Client: The target is bacterial large ribosomal subunit protein bL21: MYAIVSIGGQQFKVEKERKIFVNRLKAKEGSTVDFDQVLMIDNDGEVKIGTPVIEGAKVTAKVLSHLKGDKVIVFKKKRRKGYRKKNGHRQYLSQIQIENIEG

The starting nanobody, numbered sequentially along its chain, is: QVQLQESGGGLVQAGGSLRLSCAASGTSDRVFLMGWYRQAPGKERELVASILSDGRINYADSVKGRFTISRDNAKNTVYLQMNSLKPEDTAVYYCAVLYEIVEEPGRFHLYWGQGTQVTVSS

The two are predicted to dock like this:
């Protein structure tokens, strides 16, 4: 069973117990959050698709941590030492663990 | 960037047929789902038909037996054959494409077309 859910303007394929990184959430670490922008649920071949969302569906997740991700998007040759690996914007992220998919 | 080119809408008499097409381009990401949605005046946008990358197809109950969705993978094009059209099928029809990001599996992008008007006269 999996769902495709919109979180922070991005869409994710999620399964129960999976950990994912999303754009920084306002909820505190350790709290539970619900996401109701569920676009699709595939329950072992029984597919529901939203219009654009499935009414009454939700994904429940626990906020594990908040972090300031330092995404280094640099053209890097392994044979050259001394190149800085930091480039681009920092991303503010939250790690969440999927607890439940209802719908 | 990503572009969805819709065509095939128009005015048709009840009982008639139309074929919509939507060509998707502008990315190397993998097509996960292509579909057609519609919005009539004063109503919410609703699913008409969708096709998953694994070939599974879904239809709204109101169009089953009358509409057929199909896909040409080589052209990244989705079609909607609409037969036995009724006045209640009158709406703006939108193409939607859900891509899975090749470099970030499990991440997706949803894109919408501009919409094409279908008007079914009685």
């Amino acid at each position: 069973m999996y769902a495709i859910v919109s979180i922070g303007g991005q869409q994710f394929k999620v399964e129960k117990e999976r950990k994912i990184f999303v754009n920084r959430l306002k909820a505190k670490e350790g709290s539970t959050v619900d996401f109701d922008q569920v676009l699709m649920i595939d329950n072992d071949g029984e597919v529901k698709i939203g219009t654009p969302v499935i009414e009454g569906a939700k994904v429940t997740a626990k906020v594990l941590s908040h972090l300031k991700g330092d995404k280094v998007i640099v053209f890097k040759k392994k044979r050259r030492k001394g190149y800085r690996k930091k480039n681009g914007h920092r991303q503010y992220l939250s790690q969440i663990q999927i607890e439940n998919i209802e719908g | 960037q990503v572009q969805l080119q819709e065509s095939g809408g128009g005015l048709v008499q009840a009982g008639g047929s139309l074929r919509l097409s939507c060509a998707a381009s502008g990315t190397s990401d993998r097509v996960f789902l292509m579909g057609w949605y519609r919005q009539a005046p004063g109503k919410e946008r609703e699913l008409v038909a969708s096709i998953l990358s694994d070939g599974r197809i879904n239809y709204a109950d109101s169009v089953k037996g009358r509409f057929t969705i199909s896909r040409d993978n080589a052209k990244n094009t989705v079609y909607l054959q609409m037969n036995s059209l009724k006045p209640e099928d009158t709406a703006v029809y939108y193409c939607a494409v859900l891509y899975e990001i090749v470099e970030e599996p499990g991440r997706f992008h949803l894109y919408w077309g501009q919409g094409t008007q279908v008007t079914v006269s009685s």

Consultant: Every structure and effect on binding discussed here is a computed prediction, not a measurement.

Client: Is the interaction likely to be reinforced by serine in place of the binder's Arg56?

Consultant: No, likely undermined. Arg56, in CDR2, forms a salt bridge with the target's Asp42. Serine is short and uncharged, so it cannot replace that pairing, and the variant has no reliable modelled pose.

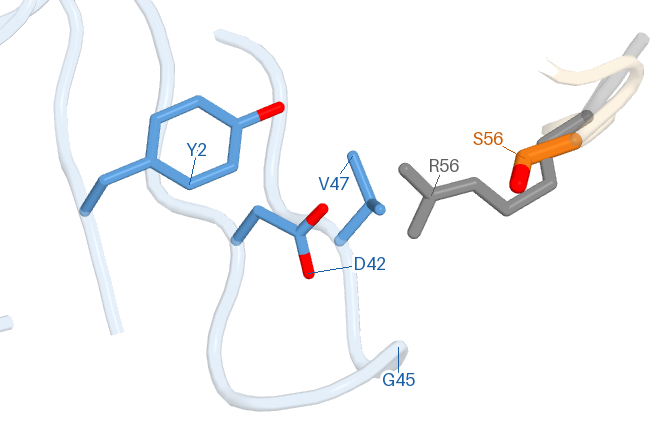
Serine in place of Arg56 near the target's Asp42, with the old side chain gray, the new one orange and target residues blue. The close-ups each come from a single predicted structure, whose polar contacts are dashed; the description keeps to bonds found in a majority of the models.

Client: Verdict on arginine in place of Ser50, with tyrosine in place of Leu110?

Consultant: Predicted to be detrimental. Ser50 in CDR2 only grazes the target's Ile49, as Leu110 in CDR3 does the target's Gln11 and Leu39. The larger replacements may crowd the interface, but their placement is uncertain and neither can be singled out.

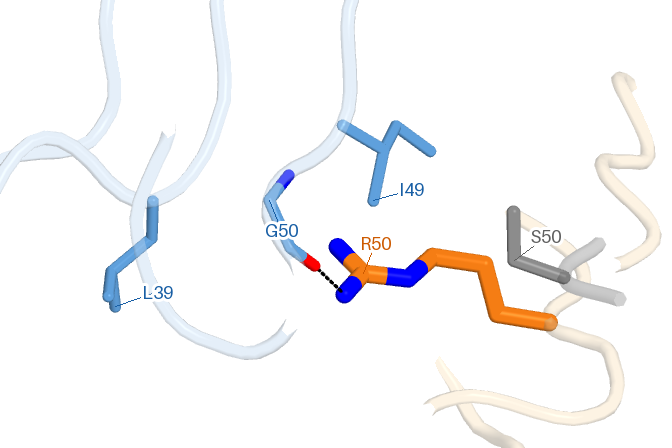
Arginine in place of Ser50, with the target's Leu39, Ile49 and Gly50.

Client: How does tryptophan in place of Arg56 fare against the parent sequence, our best so far?

Consultant: It is predicted to fare worse, again without a dependable pose. Neither a small nor a bulky neutral residue substitutes for arginine, suggesting that the charge pairing with the target's Asp42 matters.

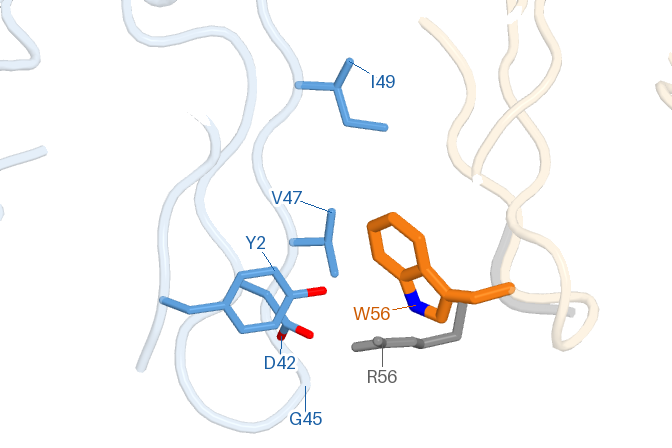
Tryptophan in place of Arg56, laid onto the earlier pose near the target's Asp42 and Val47.

Client: Is lysine in place of Arg107 likely to strengthen the interaction?

Consultant: Yes, likely so, and this becomes the parent sequence. In CDR3, Arg107 hydrogen-bonds to the target's Gln10 and rests against both it and Phe12. Lysine keeps the positive charge and only the Phe12 contact. Fewer contacts do not explain a gain, though the slimmer tip may fit more easily.

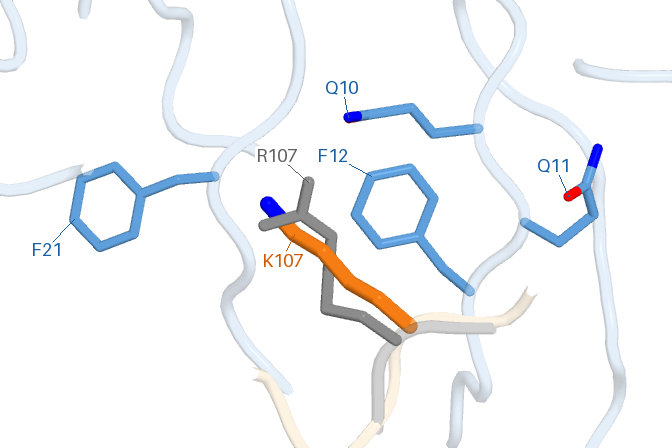
Lysine in place of Arg107, with the target's Gln10 and Phe12.

Client: Your verdict on isoleucine in place of Phe108?

Consultant: Detrimental, by prediction. This CDR3 phenylalanine lies against the target's Ile4, Gln11, Phe12 and Lys13, and its backbone hydrogen-bonds to that of Gln11. Isoleucine is also hydrophobic, but shorter and branched near the backbone, which may suit the site poorly. No trustworthy pose emerges.

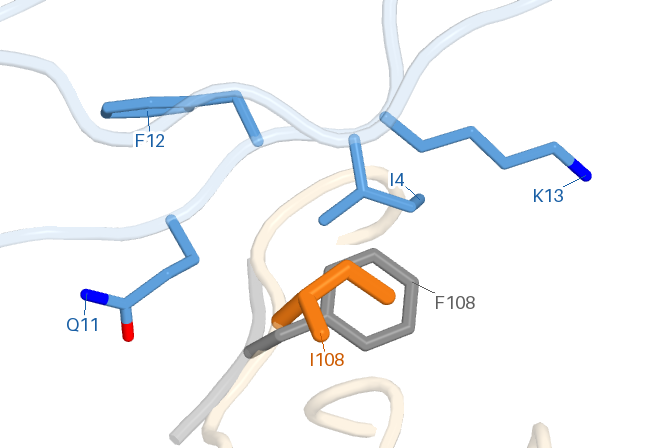
Isoleucine in place of Phe108, with the target's Ile4, Gln11, Phe12 and Lys13.

Client: How does aspartate in place of Glu103 compare with the parent sequence?

Consultant: It is expected to fare about equally and is not adopted. Glu103 in CDR3 makes a salt bridge with the target's Lys76, while the shorter aspartate has no lasting contact. That bridge appears dispensable.

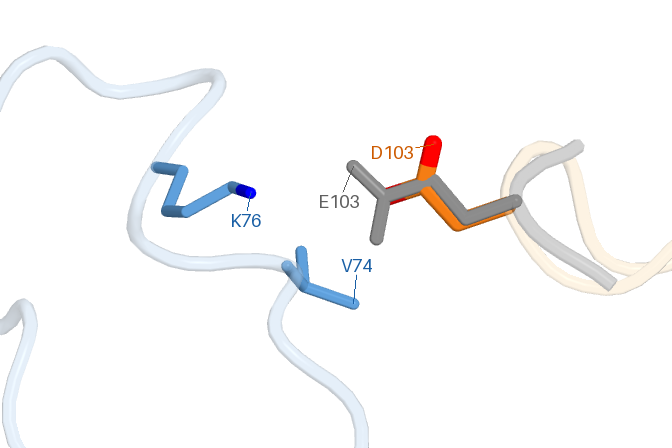
Aspartate in place of Glu103, with the target's Val74 and Lys76.

Client: Would proline in place of Arg56 and asparagine in place of Gly106 reinforce the interaction?

Consultant: No, they likely undermine it severely, and the pose becomes uncertain. Proline gives up the salt bridge to the target's Asp42 and constrains the CDR2 backbone. Gly106 in CDR3 makes a backbone hydrogen bond with the target's Lys13, but asparagine's own effect cannot be separated out.

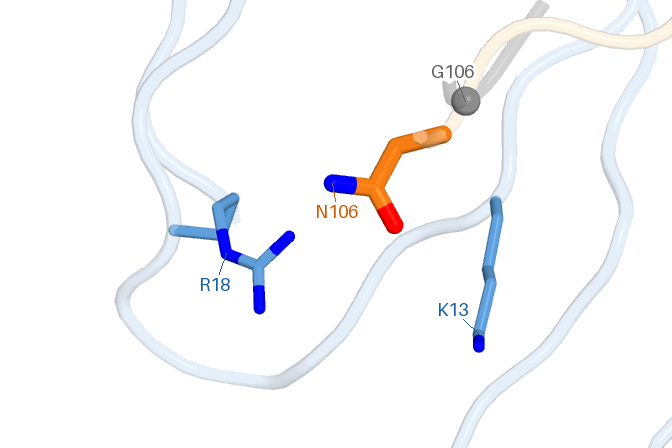
Asparagine in place of Gly106, with the target's Lys13 and Arg18.

Client: Verdict on phenylalanine in place of Gly106 and methionine in place of Phe108?

Consultant: Predicted to be beneficial, so both are carried forward. Phe106 keeps the backbone bond to the target's Lys13 and adds packing against its Arg18. Met108 retains all the old ring's contacts, perhaps fitting better through its flexibility. The binder's Leu98 also reaches the target's Ile4, while its Leu52 leaves the target's Val47. This round cannot divide the credit.

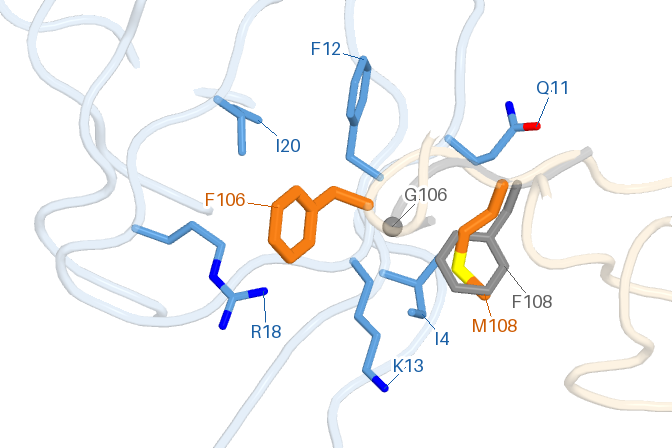
Phenylalanine in place of Gly106 and methionine in place of Phe108, with the target's Ile4, Phe12, Lys13 and Arg18.

Client: Briefly, how does valine in place of Ser50 fare?

Consultant: Better, as modelled, making it the new parent sequence. Where serine hardly meets the target's Ile49, valine packs against it, a natural match between hydrophobic side chains. The binder's Asn58 joins in on the same residue, and framework residues Tyr37 and Trp112 gain contact with the target's Pro52.

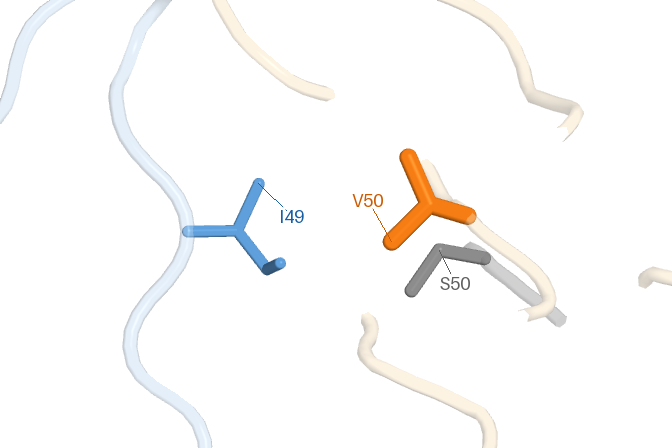
Valine in place of Ser50, beside the target's Ile49.

Client: Is binding likely to gain from valine in place of Leu52 and aspartate in place of Asn58?

Consultant: No, it is likely far weaker. These CDR2 positions largely lose their packing, on the target's Met40 and Ile49 respectively. Valine has less reach, and aspartate brings charge to a hydrophobic patch, so either could be responsible. Binder contacts with the target's Pro52 and Met108's contact with the target's Phe12 also disappear.

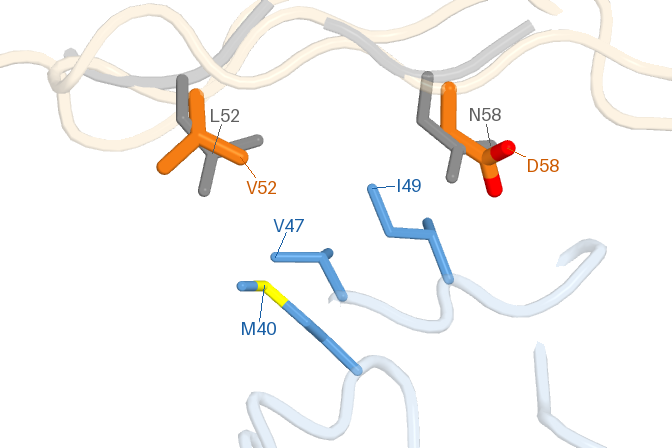
Valine in place of Leu52 and aspartate in place of Asn58, with the target's Met40, Val47 and Ile49.

Client: And the verdict on isoleucine in place of Val50, with aspartate in place of Asn58?

Consultant: Detrimental in the prediction. Isoleucine still sits against the target's Ile49, but Asp58 only brushes it, and the binder's Trp112 loses the target's Pro52. Aspartate is common to both recent setbacks, which makes it suspect, though it is not tested alone.

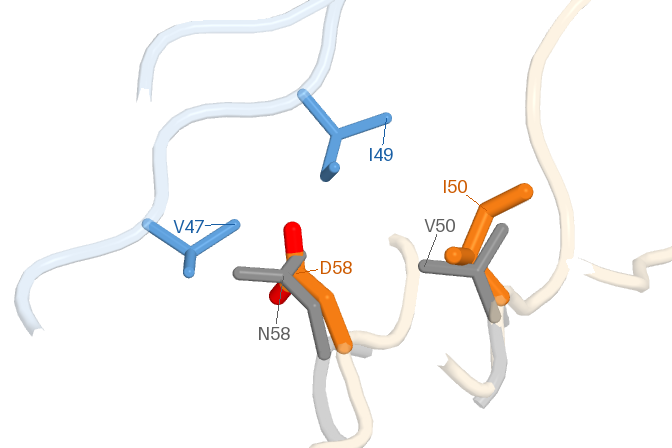
Isoleucine in place of Val50 and aspartate in place of Asn58, with the target's Val47 and Ile49.

Client: How does glutamine in place of Phe106 fare against the parent sequence?

Consultant: About equally, by prediction, so phenylalanine stays. The backbone bond to the target's Lys13 survives, while packing on its Arg18 goes, as does the binder's Leu52 contact with the target's Met40. The aromatic ring seems unnecessary.

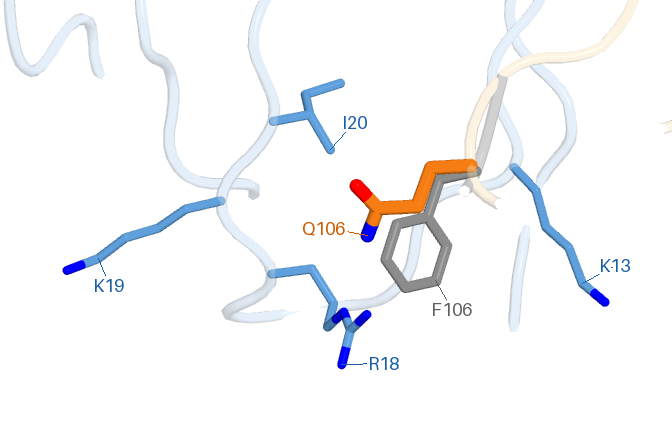
Glutamine in place of Phe106, with the target's Lys13 and Arg18.

Client: Would going back to glycine in place of Phe106 and phenylalanine in place of Met108 reinforce the interaction?

Consultant: No, it is likely much weakened. Both backbone bonds persist, but position 106 loses the target's Arg18 and position 108 its Phe12. The binder's Asn58 gains a hydrogen bond to the backbone of the target's Val47, yet the framework slips off the target's Pro52. Backbone pairing alone apparently does not secure the fit.

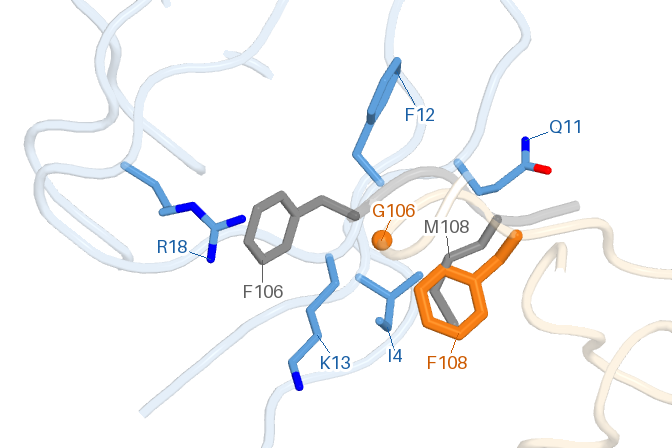
Glycine in place of Phe106 and phenylalanine in place of Met108, with the target's Phe12, Lys13 and Arg18.

Client: Verdict on leucine in place of His109?

Consultant: Expected to be detrimental. Either side chain at this CDR3 position scarcely meets the target's Gln11, so local contacts do not explain it. The binder's Trp112 loses the target's Pro52, hinting at an indirect effect on the loop.

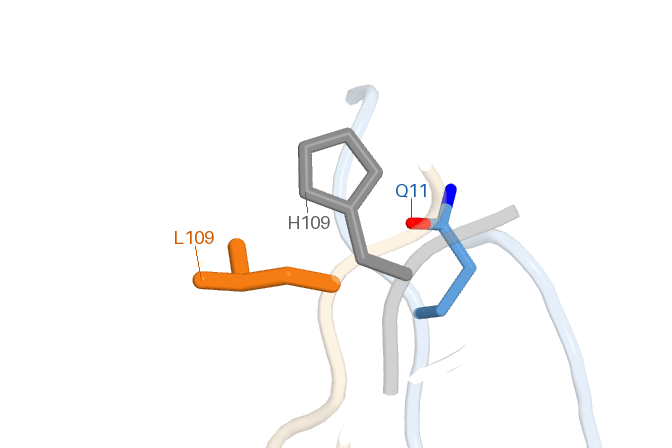
Leucine in place of His109, beside the target's Gln11.

Client: How does the variant with aspartate in place of Glu103 and phenylalanine in place of Met108 fare?

Consultant: Far worse, as computed. Neither acid at 103 holds a stable contact now, while Phe108 again misses the target's Phe12. Since aspartate alone was neutral earlier, losing methionine is the probable cause.

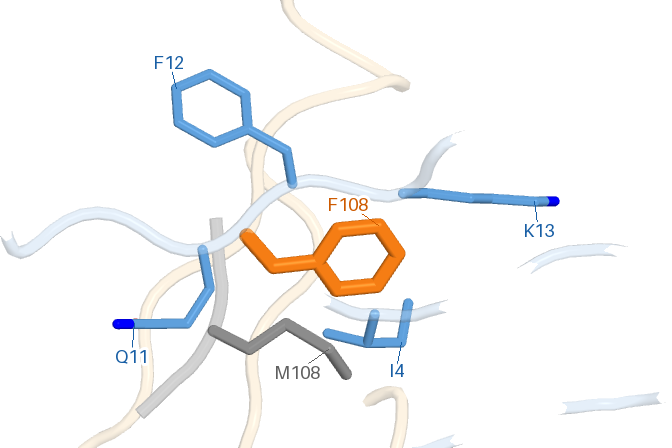
Phenylalanine in place of Met108, with the target's Ile4, Gln11, Phe12 and Lys13.

Client: Is tyrosine in place of Leu52 likely to reinforce the interaction?

Consultant: No, likely undermined, and by a lot. Tyrosine hydrogen-bonds to the target's Asp42 and lies against it and Val47, but abandons leucine's partner, Met40. The binder's Phe32 loses that methionine too, Tyr37 shifts from the target's Pro52 to its Ile49, and the binder's Asn58 loses that isoleucine. The larger ring seems to buy new contacts by displacing the hydrophobic fit.

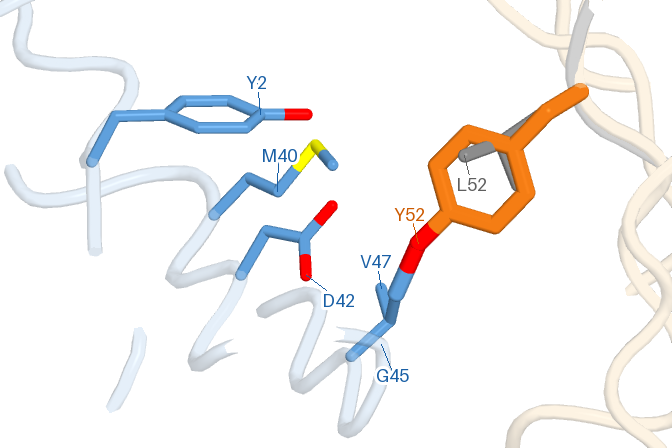
Tyrosine in place of Leu52, with the old binder laid onto the new pose near the target's Met40, Asp42 and Val47.

Client: Verdict on glycine in place of Phe106 and alanine in place of Met108?

Consultant: Predicted to be strongly detrimental. The backbone bonds remain, but glycine cannot reach the target's Arg18, and alanine touches only its Gln11, giving up Ile4, Phe12 and Lys13. The binder's Tyr37 and Asn58 lose packing as well. Trimming both side chains probably leaves this surface underfilled.

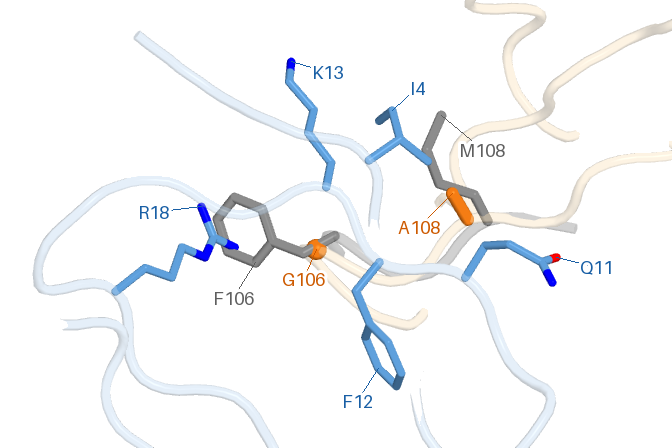
Glycine in place of Phe106 and alanine in place of Met108, with the target's Ile4, Phe12, Lys13 and Arg18.

Client: How do aspartate in place of Glu103 and serine in place of Phe106 fare against the parent sequence?

Consultant: They are predicted to fare better, and both are kept. Ser106 preserves the backbone bond to the target's Lys13 and trades packing on its Arg18 for a hydrogen bond, which suits a hydroxyl facing arginine. Position 103 still has no consistent contact, so serine is the likelier contributor, though it is not tested alone.

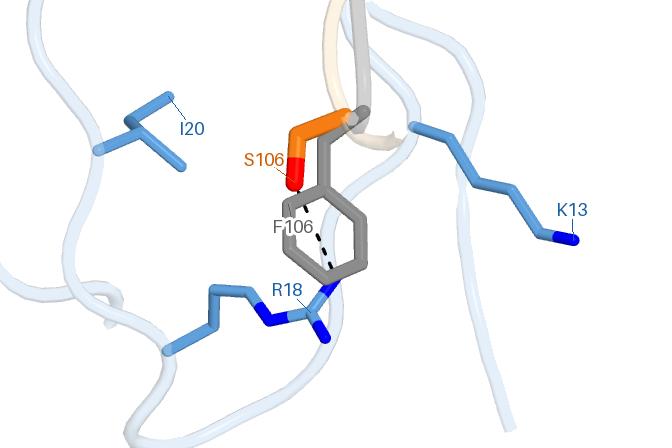
Serine in place of Phe106, with the target's Lys13, Arg18 and Ile20.

Client: Which design is best overall?

Consultant: That one, carrying Val50, Asp103, Ser106, Lys107 and Met108. It is predicted to be far better than the start, with moderate confidence in its interface. Its sequence is: QVQLQESGGGLVQAGGSLRLSCAASGTSDRVFLMGWYRQAPGKERELVAVILSDGRINYADSVKGRFTISRDNAKNTVYLQMNSLKPEDTAVYYCAVLYEIVDEPSKMHLYWGQGTQVTVSS

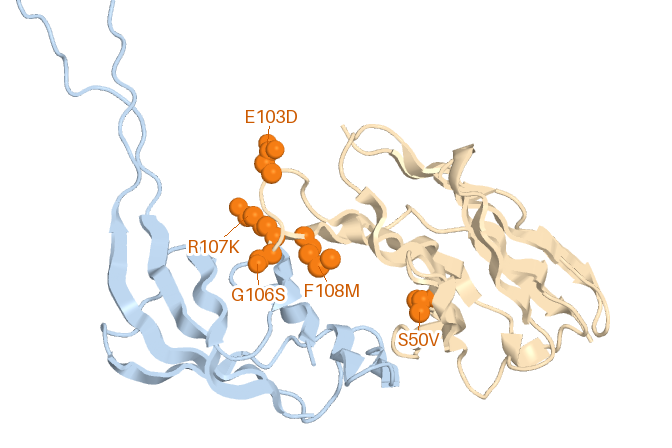
The whole final complex, target pale blue and binder pale orange, with side chains that differ from the start as orange spheres.

Client: What does this target want from a binder?

Consultant: The predictions favor a CDR3 whose backbone pairs with the target's Gln11 and Lys13. They prefer flexible methionine at binder position 108, covering the target's Ile4 and Phe12, and lysine over arginine at 107. Position 106 accepts varied side chains, with serine toward the target's Arg18 in the best design.

In CDR2, they favor positive arginine at 56 for the target's Asp42, leucine at 52 for its Met40, and compact valine at 50 and neutral asparagine at 58 for its Ile49. The binder's Phe32 covers the target's Tyr2, Ile4 and Met40, while framework Tyr37 and Trp112 meet the target's Pro52, although none of these three is mutated here.

They argue against replacing the binder's Arg56 with a neutral residue, tyrosine at 52, leucine at 109, and isoleucine or phenylalanine at 108. On evidence from paired mutations only, they also discourage aspartate at 58 and stripping 106 and 108 down to glycine and alanine.